The target is a transcriptional regulator from Planctomycetota, possibly a single domain of it. Its site combines a helix, strands and nearby loops, and the binder is a 90-residue minibinder.

Target sequence: MLDLDLAVLDGHPEWRQVLLAYNDDIDSVILTDPETADFVARGFRPRIREVDNVPADQMTRVHGKLIAHGLLQVEITGRTGGMLYQLTAIGRRACLRLAGAVEEESLELASA

Starting binder: SEEEKEEEFEKLKEEALERMLEVSKERGIDEEFLEKFKEILLDQAVAAALNPSKRERLMYYLRLFMKAAGISHKELMEIFGDFLEELEKV

Folding the sequences together gives this model.
Amino acid sequence: MLDLDLAVLDGHPEWRQVLLAYNDDIDSVILTDPETADFVARGFRPRIREVDNVPADQMTRVHGKLIAHGLLQVEITGRTGGMLYQLTAIGRRACLRLAGAVEEESLELASA
Amino acid sequence: SEEEKEEEFEKLKEEALERMLEVSKERGIDEEFLEKFKEILLDQAVAAALNPSKRERLMYYLRLFMKAAGISHKELMEIFGDFLEELEKV
């Protein structure tokens, strides 16, 4: 259905920022509670509500786009209405390709 | 126009959410649960508008709300029916 395609992300820096945020900072969210650390180690985390350079009023649209393209999913953990977000396997692969593309782009700018 | 269609969809979405909040107050639904559920419902609604395969997941969340609020399917459709009908046109 979907080929992992950086082109779908190229015109949408806000999608890239939110997607990468779900790939980063999992450990920093869970500093004080061993039970929460276990959930994050399994790839669960609360919805990210703030991402640098993404307007707050765009966050719902970006989340919906990522879910629509199969990059992000919602999981129910059964704790206190625990509806948590997790990158899909496709979403994780997209993050790896974005990290490679960012490195390549930075090298091009530096070598110019 | 496509822009007018998107505005109507967003309007219906906001109206359904407002009615959902009213029902939640009447039924004593926990505010923390409602806030998290609202976020998930909104995210999933955008996804379902763009990808029809996500509509079953949206309906799953609506049925979860129905159970949490203790409302009937008829009441659920009174809250969300117009929104869902517009979603199927997208």
């Amino acid at each position: 259905m979907l080929d992992l395609d950086l082109a779908v992300l190229d015109g949408h820096p806000e999608w890239r920022q939110v997607l990468l945020a779900y790939n980063d900072d999992i450990d920093s969210v869970i500093l004080t509670d061993p039970e929460t650390a276990d959930f994050v180690a399994r790839g669960f985390r609360p919805r990210i509500r703030e991402v640098d350079n993404v307007p707050a009023d765009q966050m719902t649209r970006v989340h919906g786009k990522l879910i629509a393209h199969g990059l992000l999913q919602v999981e129910i953990t059964g704790r206190t209405g625990g509806m948590l977000y997790q990158l899909t396997a496709i979403g994780r692969r997209a993050c790896l390709r974005l990290a490679g593309a960012v490195e390549e782009e930075s090298l091009e700018l530096a070598s110019a | 126009s496509e822009e007018e269609k998107e505005e109507e969809f967003e309007k219906l979405k906001e109206e359904a959410l407002e009615r959902m909040l009213e029902v939640s107050k009447e039924r004593g639904i926990d505010e923390e649960f409602l806030e998290k559920f609202k976020e998930i419902l909104l995210d999933q609604a955008v996804a379902a508008a763009l990808n029809p395969s996500k509509r079953e997941r949206l309906m799953y969340y609506l049925r979860l709300f129905m159970k949490a609020a203790g409302i009937s399917h008829k009441e659920l459709m009174e809250i969300f029916g117009d929104f869902l009908e517009e979603l199927e046109k997208v």

Binder helix 2 lies along the target helix around G64 and A68, pairs E39 and D43 with target arginines, and meets the target's hydrophobic V74, M83 and Y85. Binder helix 3 reaches target I76. All structures and binding outcomes here are computed, not measured. Each candidate makes swaps in the reference, the best binder so far, and they carry forward only if it improves on that reference.

## Candidate 1

In this model, K to Q at position 36, L to Y at 42 and D to H at 43 appear to leave the binder far worse at binding. In the reference, D43 forms a salt bridge with target R47 and a hydrogen bond with target Y85. Losing its charge may matter, but no reliable complex emerges to confirm this.

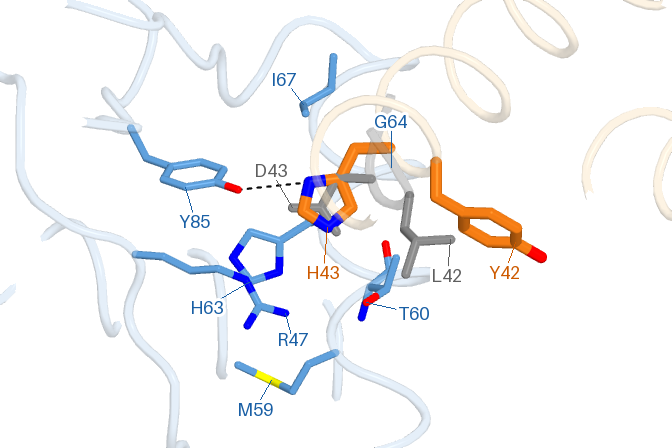
D to H at 43 and L to Y at 42 near target R47, T60 and Y85, with old side chains gray, new ones orange and target residues blue. Here and below, any dashes link polar atoms that lie close in one sampled model; some don't hold up in repeat predictions, and the text doesn't count them.

## Candidate 2

Once E to K at position 39, D to N at 43, K to L at 54 and A to V at 68 are introduced, predicted binding becomes much weaker. Binder E39 normally pairs with target R47 and R49, which lysine would plausibly repel. The new binding geometry is uncertain.

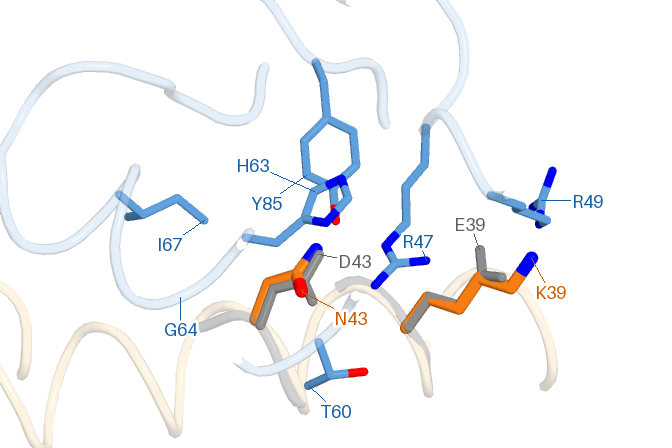
D to N at 43 and E to K at 39, overlaid on the reference pose near target R47 and R49.

## Candidate 3

With Q to M at position 44, V to F at 46, A to P at 47 and L to M at 50, the modeled interaction loses much of its strength. Binder V46 and A47 originally sit against target G64. Phenylalanine may crowd that close approach and proline may distort helix 2, though the candidate cannot be placed reliably.

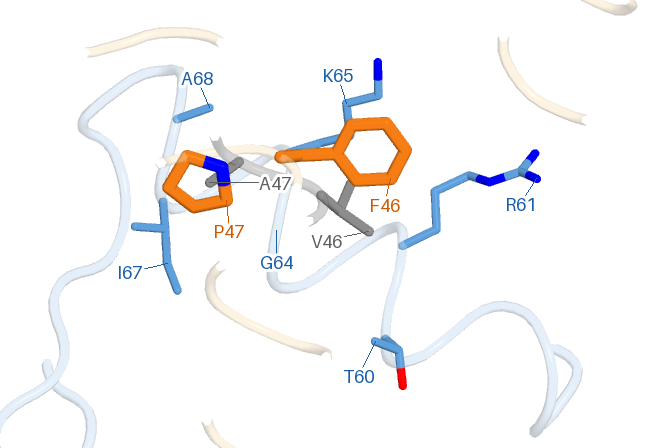
A to P at 47 and V to F at 46 near target G64, I67 and A68.

## Candidate 4

When I to P at position 40, D to G at 43, V to M at 46 and A to G at 47 are modeled, the complex is greatly destabilized. The swaps remove the isoleucine resting on target V74, M83 and Y85. Proline and glycine also disfavor helices, which could explain why no clear pose forms.

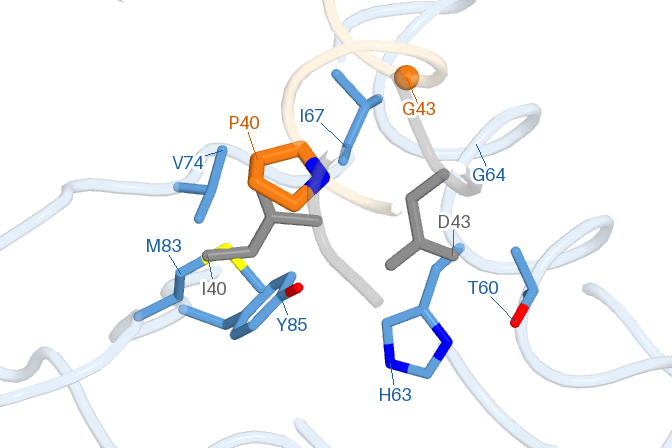
D to G at 43 and I to P at 40 near target V74, M83 and Y85.

## Candidate 5

Comment on F to Y at position 37, E to R at 39, D to S at 43 and L to E at 64: the set seems to hurt predicted binding badly. Its contacts are unresolved, but as in candidate 2, the acids that pair with target R47 are gone.

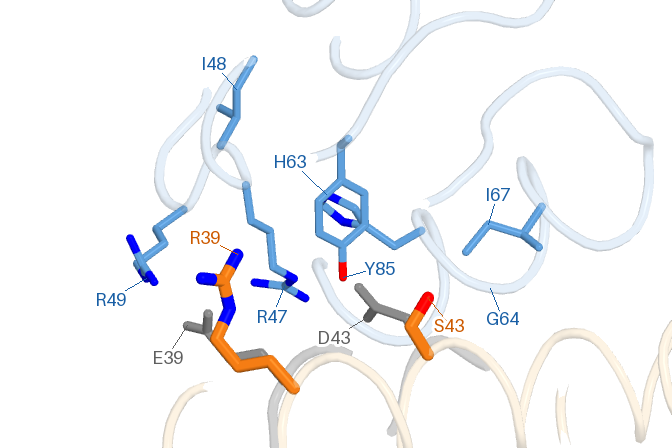
D to S at 43 and E to R at 39, overlaid on the reference pose near target R47 and R49.

## Candidate 6

Q to L at position 44, Y to F at 61 and A to V at 68, against this target: predicted favorable. Binder Q44 only grazes target I67, whereas leucine packs against I67 and V74. Binder F61 keeps the tyrosine's contacts with target V74 and I76 and adds M83. Binder position 68 makes no lasting contact either way, and D43 stops packing on target Y85 but keeps its hydrogen bond. A better match to this nonpolar patch probably underlies the gain. All three swaps enter the reference.

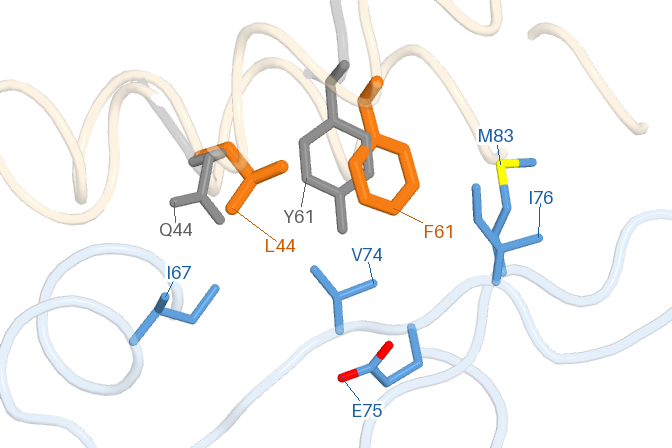
Y to F at 61 and Q to L at 44 near target I67, V74, I76 and M83.

## Candidate 7

In this model, D to Y at position 43, V to R at 46, A to E at 47 and L to W at 50 appear to leave binding far worse. The original residues fit closely along the target helix from H63 to A68. Every replacement is larger, so crowding is plausible, although there is no dependable structure to inspect.

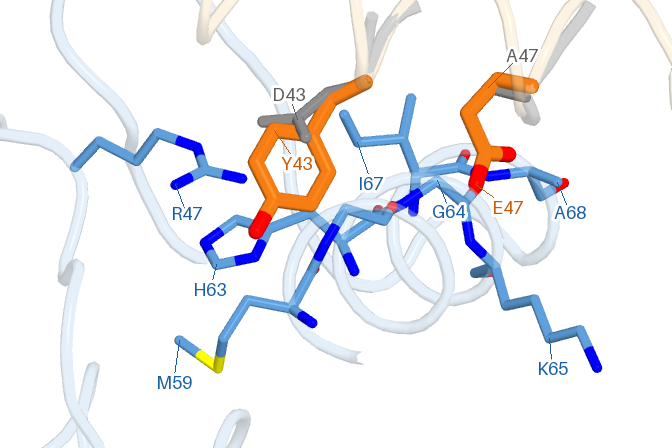
D to Y at 43 and A to E at 47, overlaid on the reference pose near target H63, G64 and A68.

## Candidate 8

Once F to G at position 33, E to L at 39, L to K at 42 and D to E at 43 are introduced, the binder is predicted to be weaker. Binder E43 preserves the bonds to target R47 and Y85, and K42 packs against target T60. However, L39 cannot form salt bridges, and binder positions 33 and 37 lose their packing on target M83. These losses may outweigh the added contacts.

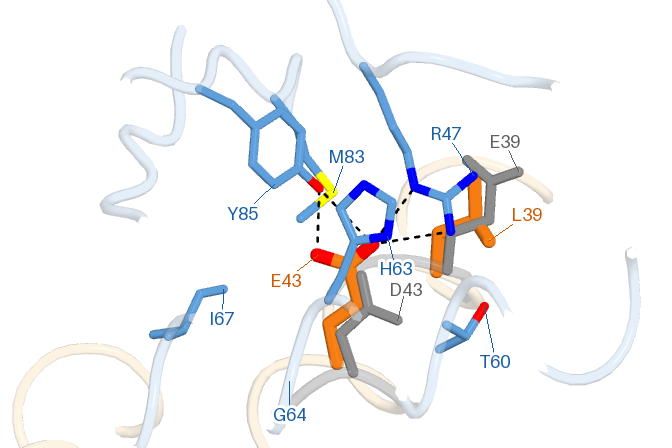
D to E at 43 and E to L at 39 near target R47, T60 and Y85.

## Candidate 9

With D to L at position 43, V to E at 46 and N to I at 51, the computed interaction falls far below the reference in strength. No pose is trustworthy. The nonpolar replacements cannot reproduce D43's polar bonds or N51's hydrogen bond to the backbone of target A68, which may contribute.

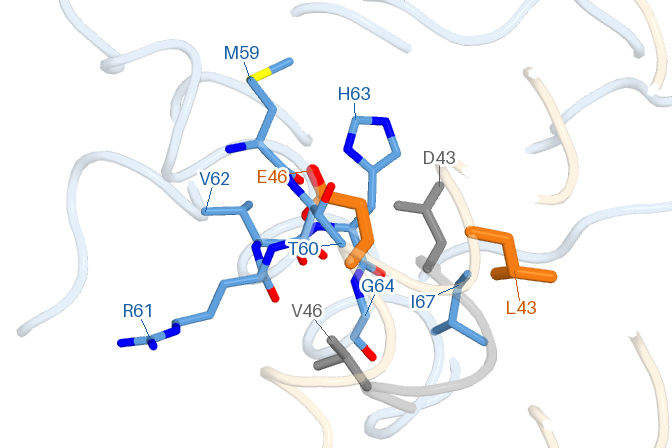
D to L at 43 and V to E at 46, overlaid on the reference pose near target T60, H63 and G64.

## Candidate 10

When E to M at position 39, A to L at 47, N to P at 51 and Y to I at 60 are modeled, the complex is strongly destabilized. Binder A47 nestles against target G64, I67 and A68, where leucine may not fit, and methionine lacks E39's charge. With the placement uncertain, both explanations remain inferences.

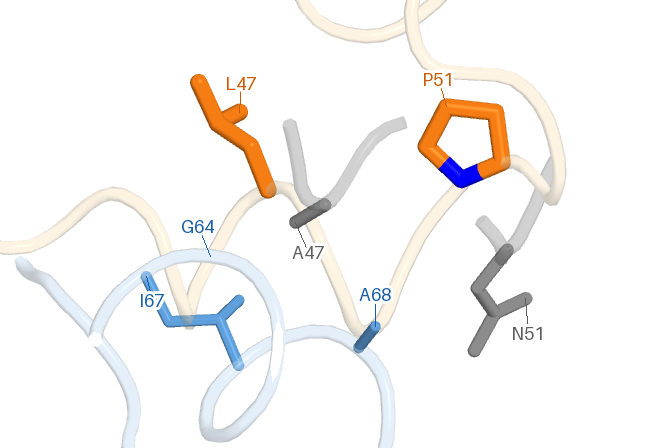
A to L at 47 and N to P at 51, overlaid on the reference pose near target G64, I67 and A68.

## Candidate 11

Comment on F to L at position 37, K to L at 54, Y to R at 60 and L to H at 64: the set seems to help predicted binding. Binder R60 trades tyrosine's packing on target I76 for a salt bridge with E75. Binder H64 keeps leucine's contact with target I76, adds R79 and M83, and hydrogen bonds to the R79 backbone. Binder L37 still meets target M83, while L54 keeps target I67 but loses A68. The new polar bonds plausibly help, though no swap is tested alone. All four enter the reference.

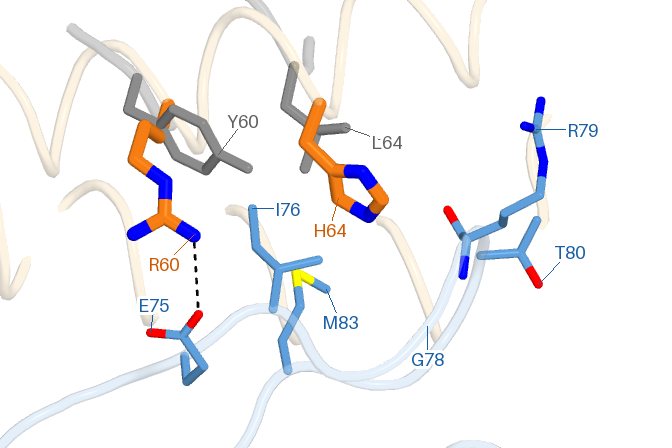
L to H at 64 and Y to R at 60 near target E75, I76 and R79.

## Candidate 12

E to K at position 39, D to N at 43 and F to Q at 61, against this target: predicted highly unfavorable. The binder finds no convincing placement. It again lacks the acids facing target R47, and polar glutamine probably suits target V74, I76 and M83 poorly.

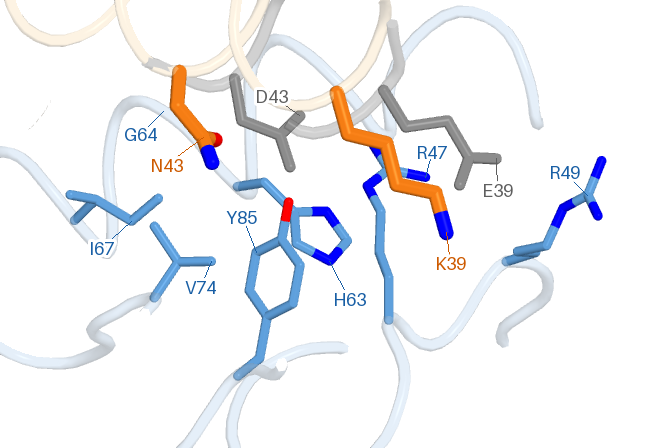
D to N at 43 and E to K at 39, overlaid on the reference pose near target R47, R49 and Y85.

## Candidate 13

In this model, F to M at position 33, L to Y at 42, V to T at 46 and F to W at 61 appear to leave the binder far worse at binding. Binder M33 loses the packing on target M83, and W61 loses target V74 and E75. The R60 salt bridge and H64 hydrogen bond also disappear, suggesting that the larger ring displaces binder helix 3.

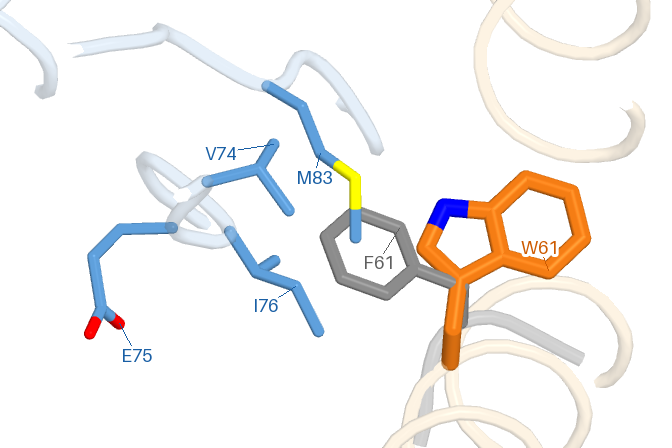
F to W at 61 near target V74, E75, I76 and M83.

## Candidate 14

Once K to E at position 36, D to E at 43, F to L at 61 and H to F at 64 are introduced, expected binding becomes much weaker. Binder E36 gains a salt bridge with target R49 as E39 loses it, and E43 retains aspartate's bonds. Binder L61 reaches only target I76, and F64 lacks the hydrogen bond to target R79, so helix 3 may hold less firmly.

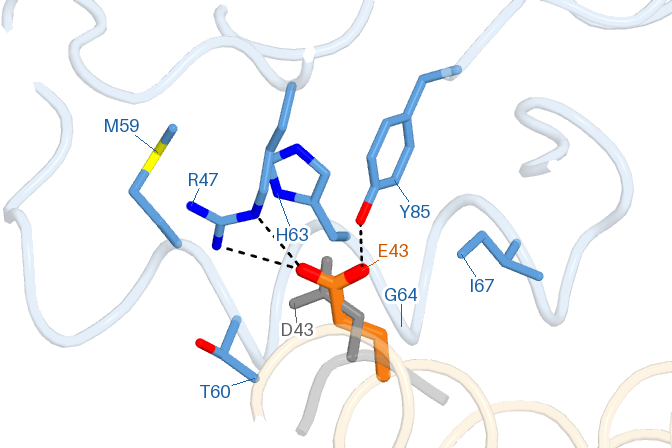
D to E at 43 near target R47, H63 and Y85.

## Candidate 15

With E to V at position 39, L to Q at 42, L to Q at 50 and F to W at 61, the modeled interaction loses strength sharply. Binder Q50 adds a hydrogen bond to target K65, but V39 gives up the arginine salt bridges. As in candidate 13, tryptophan coincides with lost bonds to target E75 and R79, again suggesting excess bulk.

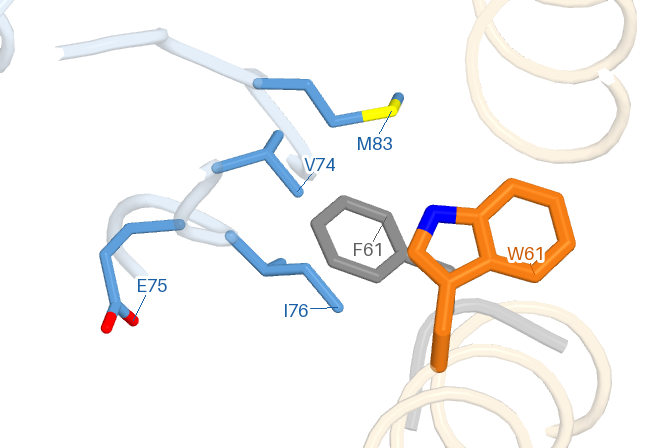
F to W at 61 beside target V74, E75 and I76.

## Candidate 16

When K to E at position 36, V to I at 46 and L to I at 62 are modeled, the complex is greatly destabilized. Binder I46 keeps target G64 and adds T60, E36 only brushes target R49, and position 62 stays off the interface. Binder H64 loses its hydrogen bond, but the contacts do not readily explain so large a drop.

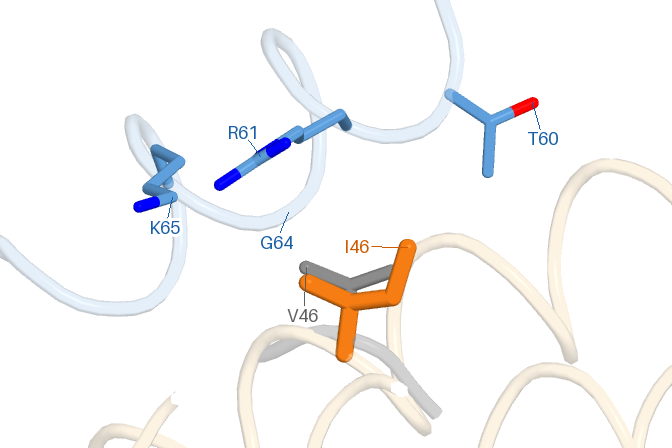
V to I at 46 near target T60 and G64.

## Candidate 17

Comment on K to E at position 36, I to A at 40 and L to I at 62: the set seems to hurt predicted binding. Alanine keeps target M83 but no longer reaches V74 or Y85, probably leaving a gap. Binder H64 again loses its hydrogen bond, so the swaps shared with candidate 16 may also contribute.

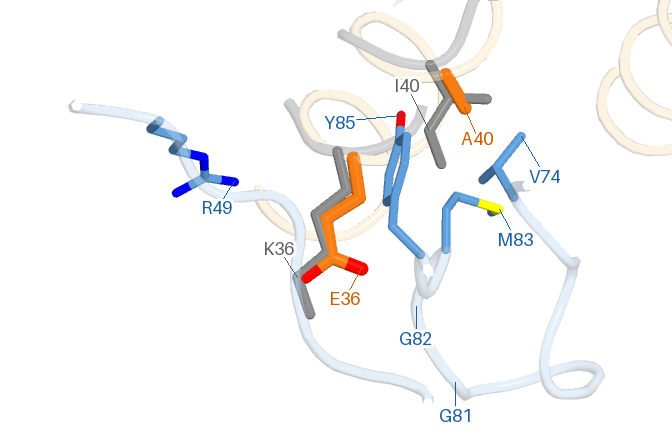
I to A at 40 and K to E at 36 near target R49, V74, M83 and Y85.

## Final design

Candidate 11, which also carries the swaps of candidate 6, is the best overall. It is predicted to bind far better than the start, with a confidently modeled interface.

Final binder: SEEEKEEEFEKLKEEALERMLEVSKERGIDEEFLEKLKEILLDLAVAAALNPSLRERLMRFLRHFMKVAGISHKELMEIFGDFLEELEKV

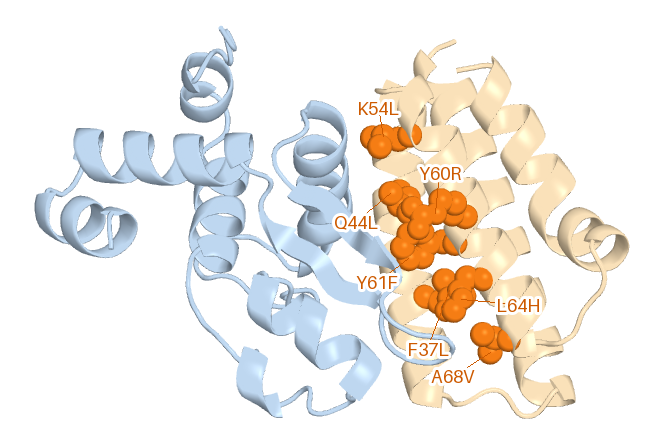
The final complex, with the target pale blue, the binder pale orange and side chains that differ from the start as orange spheres.

On binder helix 2, the predictions favor acids at 39 and 43 facing the target's arginines, and compact V46 and A47 against target G64, followed by L50 and N51 at target A68. They favor hydrophobic side chains at binder positions 33, 37, 40, 44 and 61 over target V74, I76 and M83. On helix 3, the favored design pairs R57 and R60 with target E75, and H64 with the backbone of target R79.

Because the swaps come in groups, these preferences are inferences. The predictions argue against removing the acids, putting proline or glycine in helix 2, crowding positions 46 and 47, shrinking I40, or replacing F61 with a bulkier, smaller or more polar side chain.